Antibody variants against Hemoglobin-1 of Phacoides pectinatus

This site on Hemoglobin-1 from Phacoides pectinatus posed a problem of mixed chemistry. Its mostly helical surface set alanines and larger nonpolar residues among amides and charged groups, so an antibody Fv had to cover hydrocarbon without stranding polar atoms away from water. All structures and outcomes were computed, with nothing measured at the bench.

Target: MSLSAAQKDNVKSSWAKASAAWGTAGPEFFMALFDAHDDVFAKFSGLFKGAAKGTVKNTPEMAAQAQSFKGLVSNWVDNLDNAGALEGQCKTFAANHKARGISAGQLEAAFKVLAGFMKSYGGDEGAWTAVAGALMGMIRPNM

Starting Fv: VH: EVQLVESGGGLVQPGGSLRLSCAASGFTISDDLMTWVRQAPGKGLEWVSVIDVRGDTYYADSVKGRFTISRHNSKNTLFLQMNSLRAEDTAVYYCARRLRGDYLDVWGQGTTVTVSS VL: DIQMTQSPSSLSASVGDRVTITCRASQSIFSNLNWYQQKPGKAPKLLIFAANILDTGAPSRFSGSGSGTDFTLTISSLQPEDFATYYCQQSFIVTRLTFGQGTKLEIK

Computed backbone of the complex, before any changes:
């Protein structure tokens, strides 16, 4: 699956805007994900030391999770034209999440929430969905 | 409240075997990656083994084939079976929980294994 | 296999000094770097995770910085209780942990 130049440009520009505000946007993204998918939040119980969903947004653990995710997405966006680099990164990503007991379906759910979330930063939902599909094509075989 | 307690260390001859236990309380060990880390006298920390949430196991090259990590979820206990022990396996052995935030947040106090003839 | 190299291996400093310890990864680990403090006879204790996030139990004089391959732990004003050995640890590959060799900090 290949992305158009216009799709890549939209993903790069919208991600630049979100990245600049990620101290605020990152925790908001994770809260949107957790609100939409209780099964995904349940996988973070260890990270949040059993805390209730309503208490986790403004925690050091959330800040760390958000920053880690920013690093992953930034690296994917920076390598949209480098399929070999993306494949290597997706293999490591898949292995790590498999080891944590996270399913491919849960990862796909996170990408879908992200695609909707990025609209607030000028993201085209179709473009972000296309990027997510390309990434999942590389992630799913390694789950 | 969250606690890990190692046991089973002792003196053993080269070529011998020993089984370490790590009793966990305050959390369910199958929810996180569980890890053994060792420290030889006067030396740094060395990763030994990890068991992941799915139950798959991974080992440092220095112990692969000789050590087996396992857990009993109903007993909430982690184990390290150590076979074909060598002098260089002499160390304090810690069990530790790896939170999904990728850090080792809870450590036991360690159990000492001494391998000498 | 990701190698973690700490520098220096040991140092001495006076109370009140600013102390800097470095850690280099053999490949990019992004921000997946943790710092631990270990006092003699004790298990290690987490100080910093995700390169720069201070653990809630750690004193505010500790800070972390860096990304990619080069990371720094800083103690802004050294206190007598900071005598310890410090370890970095990569968290990028969750199924194979790698520690730096340690930095022993001695206080004059």
């Amino acid at each position: 699956m290949s992305l158009s130049a216009a799709q890549k440009d939209n993903v790069k520009s919208s991600w630049a805007k979100a990245s600049a505000a990620w101290g605020t946007a990152g925790p908001e993204f994770f809260m949107a994900l957790f609100d939409a998918h209780d099964d995904v939040f349940a996988k973070f119980s260890g990270l949040f030391k059993g805390a209730a969903k309503g208490t986790v947004k403004n925690t050091p653990e959330m800040a760390a999770q958000a920053q880690s995710f920013k690093g992953l997405v930034s690296n994917w966006v920076d390598n949209l034209d480098n399929a070999g680099a993306l494949e290597g990164q997706c293999k490591t990503f898949a292995a790590n999440h498999k080891a944590r007991g996270i399913s491919a379906g849960q990862l796909e759910a996170a990408f879908k929430v992200l695609a909707g979330f990025m609209k607030s930063y000028g993201g085209d939902e179709g473009a972000w969905t296309a990027v997510a599909g390309a990434l999942m094509g590389m992630i799913r075989p390694n789950m | 409240e969250v606690q890990l307690v190692e046991s089973g260390g002792g003196l053993v001859q080269p070529g011998g075997s020993l089984r370490l236990s790590c009793a966990a309380s305050g959390f369910t060990i199958s929810d996180d990656l569980m890890t053994w880390v060792r420290q030889a006298p006067g030396k740094g920390l060395e990763w030994v083994s990890v068991i992941d949430v799915r139950g798959d196991t991974y080992y440092a090259d220095s112990v692969k084939g000789r050590f087996t990590i396992s857990r009993h979820n109903s007993k909430n206990t982690l184990f390290l079976q150590m076979n074909s022990l060598r002098a260089e396996d002499t160390a304090v052995y810690y069990c530790a929980r790896r939170l999904r935030g990728d850090y080792l947040d809870v450590w036991g106090q360690g159990t000492t294994v001494t391998v000498s003839s | 296999d990701i190698q973690m190299t700490q520098s220096p291996s040991s140092l001495s400093a006076s109370v009140g000094d600013r102390v800097t310890i470095t850690c280099r990864a053999s490949q990019s680990i992004f921000s997946n770097l943790n710092w631990y403090q270990q006092k003699p006879g004790k298990a290690p204790k987490l100080l910093i995770f995700a390169a720069n996030i201070l653990d809630t139990g750690a004193p505010s004089r500790f800070s972390g910085s860096g990304s990619g391959t080069d990371f720094t732990l800083t103690i802004s004003s050294l206190q007598p209780e900071d005598f310890a050995t410090y370890y970095c640890q990569q968290s990028f590959i969750v199924t194979r942990l790698t520690f730096g060799q340690g930095t022993k900090l001695e206080i004059k």

Numbering ran sequentially along each chain, with binder residues labelled heavy or light. Each variant was built on the best design so far, the incumbent, and compared with it.

Owing to the replacement of heavy Arg54 to His, the modelled complex weakened. The arginine, in CDR-H2, had rested against target Lys98. Histidine may have lacked the reach, but it could not be placed reliably. The starting design remained the incumbent.

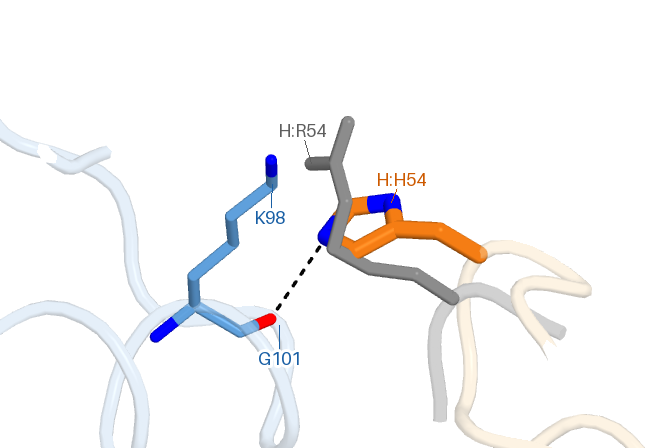
Heavy Arg54 to His near target Lys98 and Gly101, with the old side chain gray, the new one orange and target residues blue. The close-ups each come from a single predicted structure, whose polar contacts are dashed; a bond that most other predictions lack is treated as absent in the text.

Changing heavy Arg100 to Leu would probably improve binding, by the prediction. In CDR-H3, the arginine had hydrogen-bonded to the backbone of target Lys43 and touched Phe44 and Leu47. Leucine lay against target Phe44 and Arg100, while heavy Leu33 gained contact with target Ala99. A neutral side chain plausibly suited this nonpolar patch bordered by positive charges. The replacement was kept.

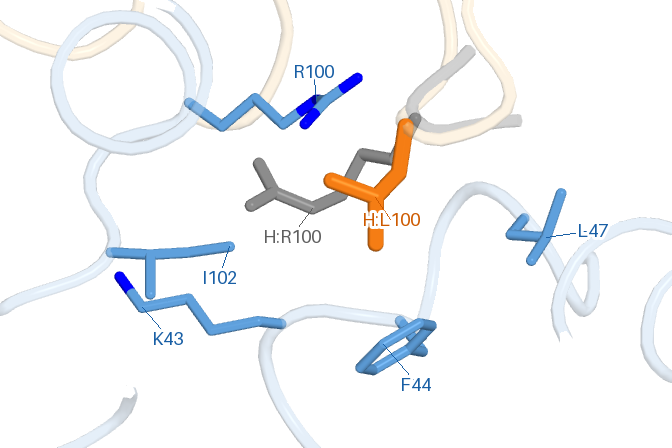
Heavy Arg100 to Leu, with target Lys43, Phe44, Leu47 and Arg100.

With light Phe49 to Leu applied, predicted binding was greatly reduced. This framework ring had covered target Pro60 and Ala64, whereas the position of leucine was uncertain. Hydrophobicity alone was apparently not enough, and phenylalanine stayed.

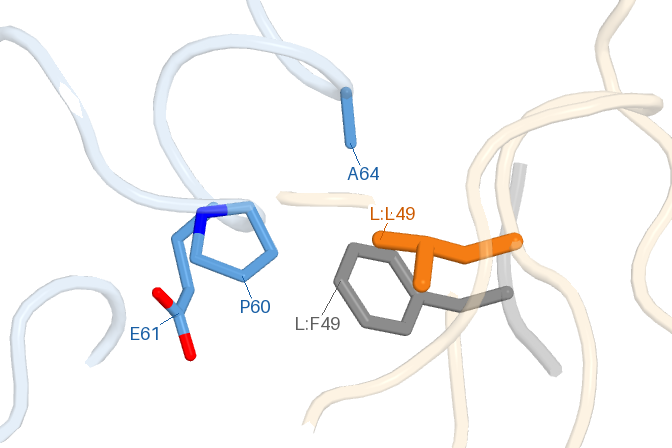
Light Phe49 to Leu, with target Pro60, Glu61 and Ala64.

The computed affinity of the light Ile53 to Phe variant was higher than the incumbent's. Isoleucine in CDR-L2 had met target Ala64, and the ring extended across Pro60, Ala63, Ala64 and Gln67. The small alanines probably left room for a broad face against the helix. This variant became the incumbent.

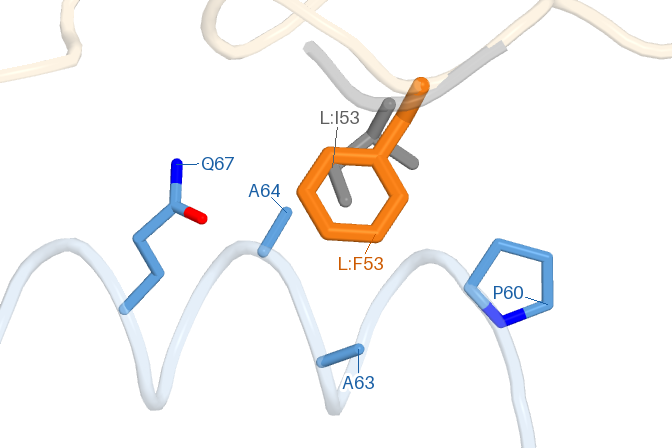
Light Ile53 to Phe, with target Pro60, Ala63, Ala64 and Gln67.

Owing to heavy Leu33 to Phe and heavy Leu100 to Phe together, the modelled complex strengthened greatly. Heavy Phe33, in CDR-H1, retained target Ala99 and Arg100 as partners. Heavy Phe100 reached beyond target Phe44 to Leu47, Gln65 and Arg100, and its backbone hydrogen-bonded to that arginine. Contact with target Gly101 passed from heavy Val53 to heavy Arg54. Fuller packing was a likely cause, though neither replacement was tested alone. Both were carried forward.

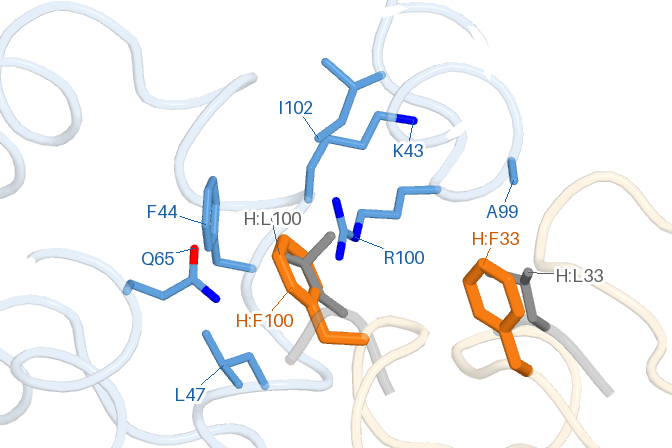
Heavy Leu33 to Phe and Leu100 to Phe, with target Phe44, Leu47, Gln65, Ala99 and Arg100.

If heavy Arg97 to Lys and light Phe92 to Ala were made, binding was expected to be severely compromised. The CDR-H3 arginine had sat near the like charge of target Lys49, and lysine found no lasting contact. In CDR-L3, alanine preserved the backbone hydrogen bond to target Asn96 but lost the packing against Thr92. The cost could not be assigned to either replacement, and both were dropped.

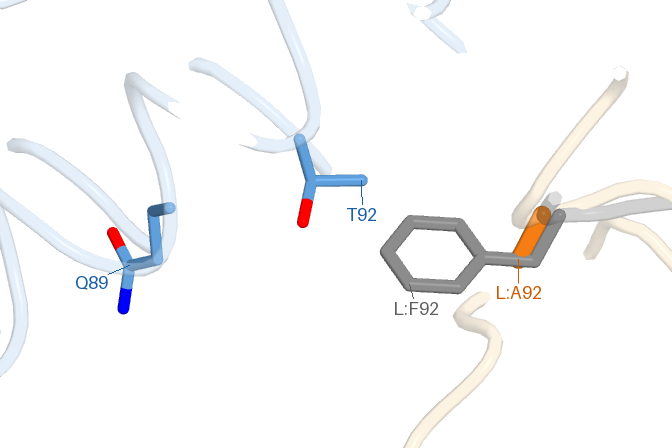
Light Phe92 to Ala, with target Gln89 and Thr92.

With heavy Val53 to Ala and heavy Leu99 to Asp applied, predicted binding fell sharply. Alanine in CDR-H2 kept valine's main-chain hydrogen bond to target Ala99 and its contact with Arg100. Aspartate in CDR-H3 still met target Gly46 but lost Leu47. Heavy Phe100 gained contact with target Lys43 and Ile102 while losing its hydrogen bond to target Arg100. A carboxylate beside nonpolar surface may have been costly, but the pairing left that unresolved. Neither was kept.

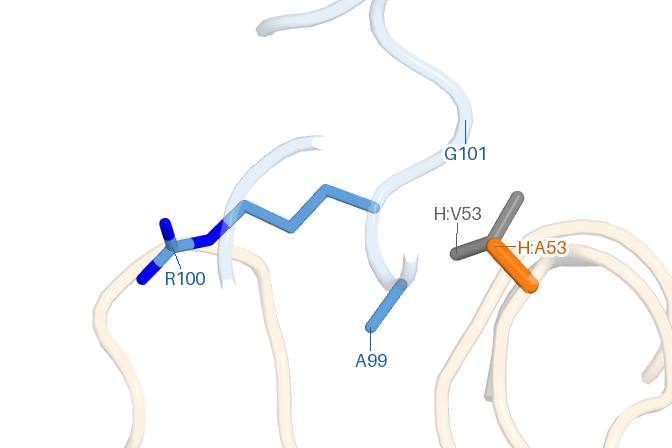
Heavy Val53 to Ala, with target Ala99, Arg100 and Gly101.

The heavy Phe100 to Glu variant had a far lower computed affinity than the incumbent. Glutamate lay against target Gly46 and Leu47, hydrogen-bonding to their backbones, and kept the bond to target Arg100. The ring's packing against target Phe44, Gln65 and Arg100 disappeared. The new polar bonds seemingly could not repay that loss, so phenylalanine stayed.

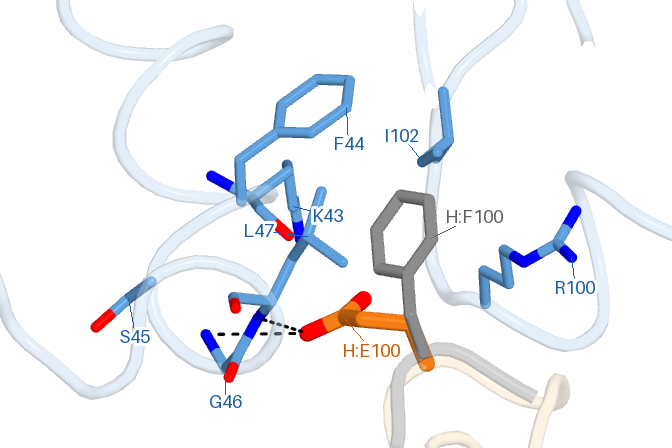
Heavy Phe100 to Glu, with target Phe44, Gly46, Leu47 and Arg100.

Owing to heavy Tyr103 to Arg, the modelled complex strengthened. Either residue at this CDR-H3 position only grazed target Leu47 and Glu61. Elsewhere, heavy Asp102 lost its salt bridge to target Arg100, and light Ser31 its hydrogen bond to target Gln67. The contacts did not explain the gain. Arginine was carried forward.

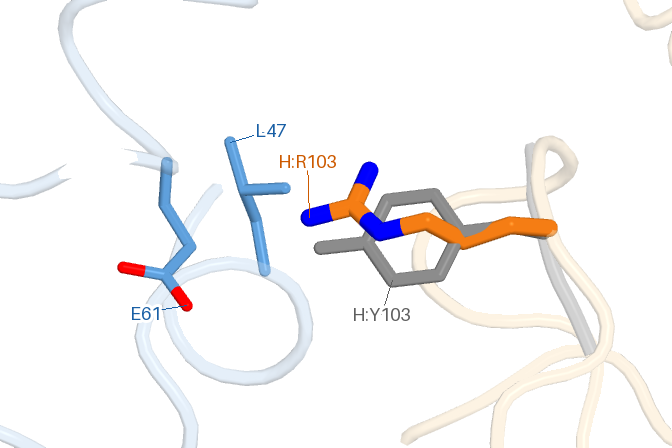
Heavy Tyr103 to Arg, with target Leu47 and Glu61.

Changing heavy Tyr58 to Phe would, by the prediction, leave binding about the same. The CDR-H2 tyrosine had merely brushed target Ala99, and phenylalanine made no persistent contact, suggesting that the hydroxyl contributed little. The incumbent stood.

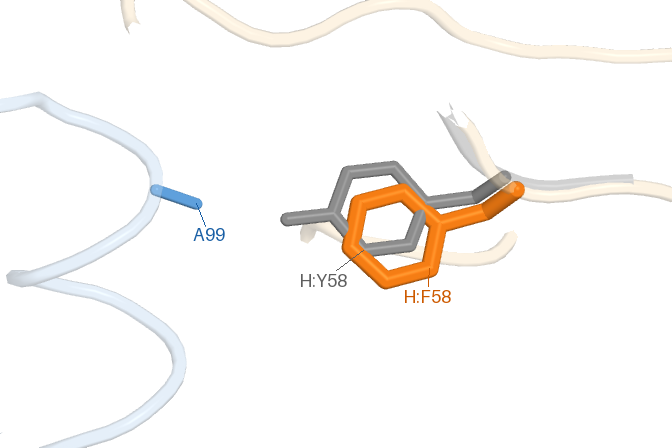
Heavy Tyr58 to Phe, with target Ala99.

With light Phe30 to Gln applied, predicted binding was roughly maintained. The CDR-L1 ring had spanned target Gly71, Asn75 and Gln89, while glutamine met only Gly71. Aromatic contact with those amides was presumably worth little. The replacement was not adopted.

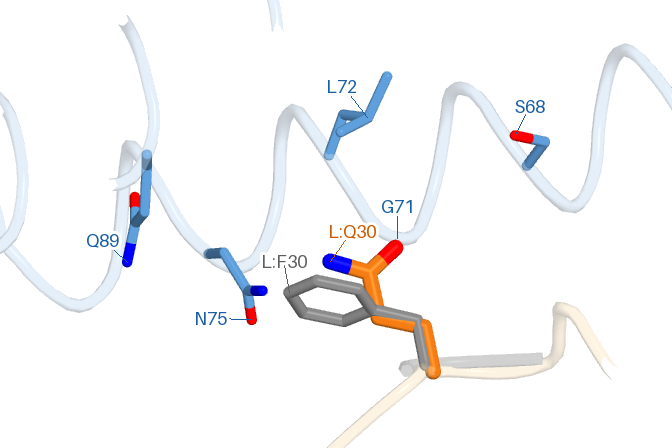
Light Phe30 to Gln, with target Gly71, Asn75 and Gln89.

For the variant combining light Phe53 to Met and light Ile93 to Tyr, computed affinity was lower than the incumbent's. Methionine held target Ala63 and Ala64 but gave up Gln67. Tyrosine in CDR-L3 settled against target Thr92, where isoleucine had only skimmed Thr92 and Asn96. Losing the ring at light 53 may have outweighed that gain, although tyrosine could also have done harm. Both were discarded.

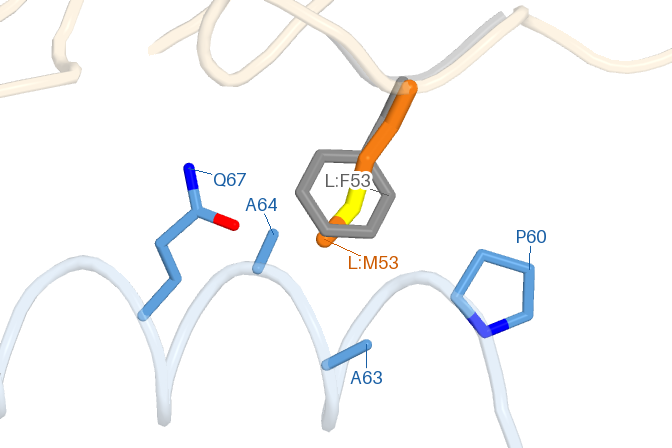
Light Phe53 to Met, with target Ala63, Ala64 and Gln67.

After heavy Phe100 to Tyr, the modelled complex stayed about as strong as before. Tyrosine reproduced the packing against target Phe44, Leu47 and Arg100, along with the backbone hydrogen bond. The shared ring appeared to be what mattered, and the incumbent kept phenylalanine.

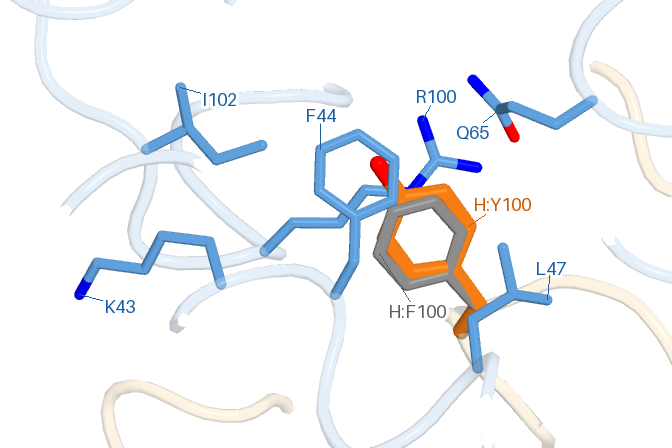
Heavy Phe100 to Tyr, with target Phe44, Leu47 and Arg100.

If light Phe92 to Asn were made, binding was expected to be essentially untouched. Contact with target Thr92 vanished while the backbone hydrogen bond to Asn96 survived, as with alanine earlier. The ring thus seemed dispensable, hinting that the earlier loss came from heavy Arg97 to Lys, from alanine specifically, or from their combination. The incumbent was unchanged.

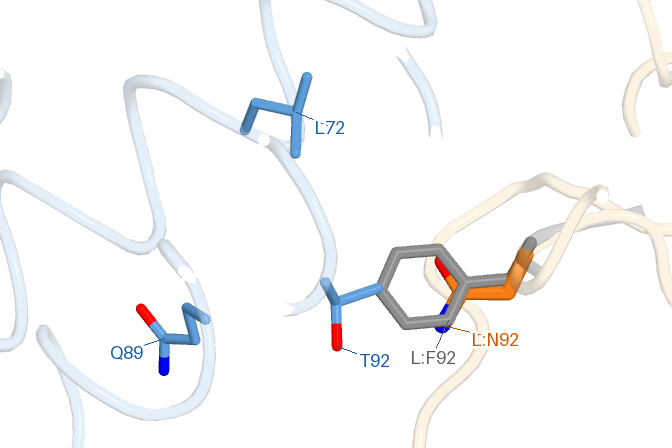
Light Phe92 to Asn, with target Leu72, Gln89 and Thr92.

With heavy Phe33 to Pro applied, predicted binding was greatly reduced. Phenylalanine had lain across target Ala99 and Arg100, and no dependable placement emerged for proline. It may have removed that packing or distorted CDR-H1 by constraining the backbone. It was rejected.

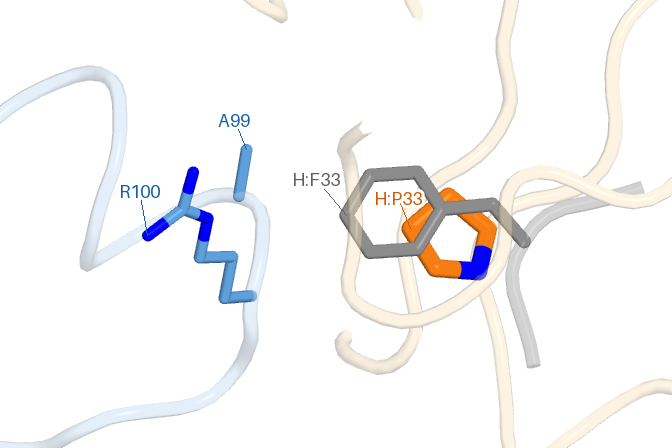
Heavy Phe33 to Pro, with target Ala99 and Arg100.

The best design carried heavy Leu33 to Phe, heavy Arg100 to Phe, heavy Tyr103 to Arg and light Ile53 to Phe. Its interface was modelled with confidence, and its predicted binding far surpassed the start's.

Final Fv: VH: EVQLVESGGGLVQPGGSLRLSCAASGFTISDDFMTWVRQAPGKGLEWVSVIDVRGDTYYADSVKGRFTISRHNSKNTLFLQMNSLRAEDTAVYYCARRLFGDRLDVWGQGTTVTVSS VL: DIQMTQSPSSLSASVGDRVTITCRASQSIFSNLNWYQQKPGKAPKLLIFAANFLDTGAPSRFSGSGSGTDFTLTISSLQPEDFATYYCQQSFIVTRLTFGQGTKLEIK

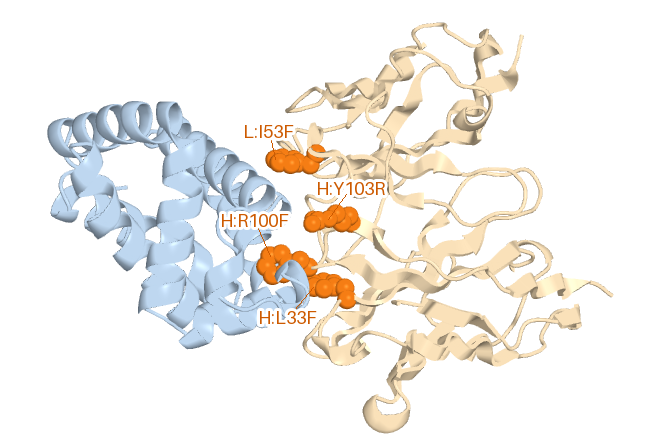
The final complex, with the target pale blue, the binder pale orange and side chains that differ from the start as orange spheres.

Overall, the predictions favored aromatic faces on this target's nonpolar patches: Phe or Tyr at heavy 100 against target Phe44, Leu47 and Arg100, and Phe at light 49 and light 53 around target Ala64. Phe at heavy 33, over target Ala99 and Arg100, was favored as part of a pair. Arginine was preferred at heavy 54 and, for unclear reasons, at heavy 103. Backbone hydrogen bonds from heavy 53 to target Ala99, and from light 92 and 94 to target Asn96, persisted in the best design, while light 30 and light 92 tolerated amides and heavy 58 needed no hydroxyl.

The predictions argued against Arg or Glu at heavy 100, Pro at heavy 33, His at heavy 54 and Leu at light 49. They also disfavored, though only as tested pairs, heavy Lys97 with light Ala92, heavy Ala53 with heavy Asp99, and light Met53 with light Tyr93.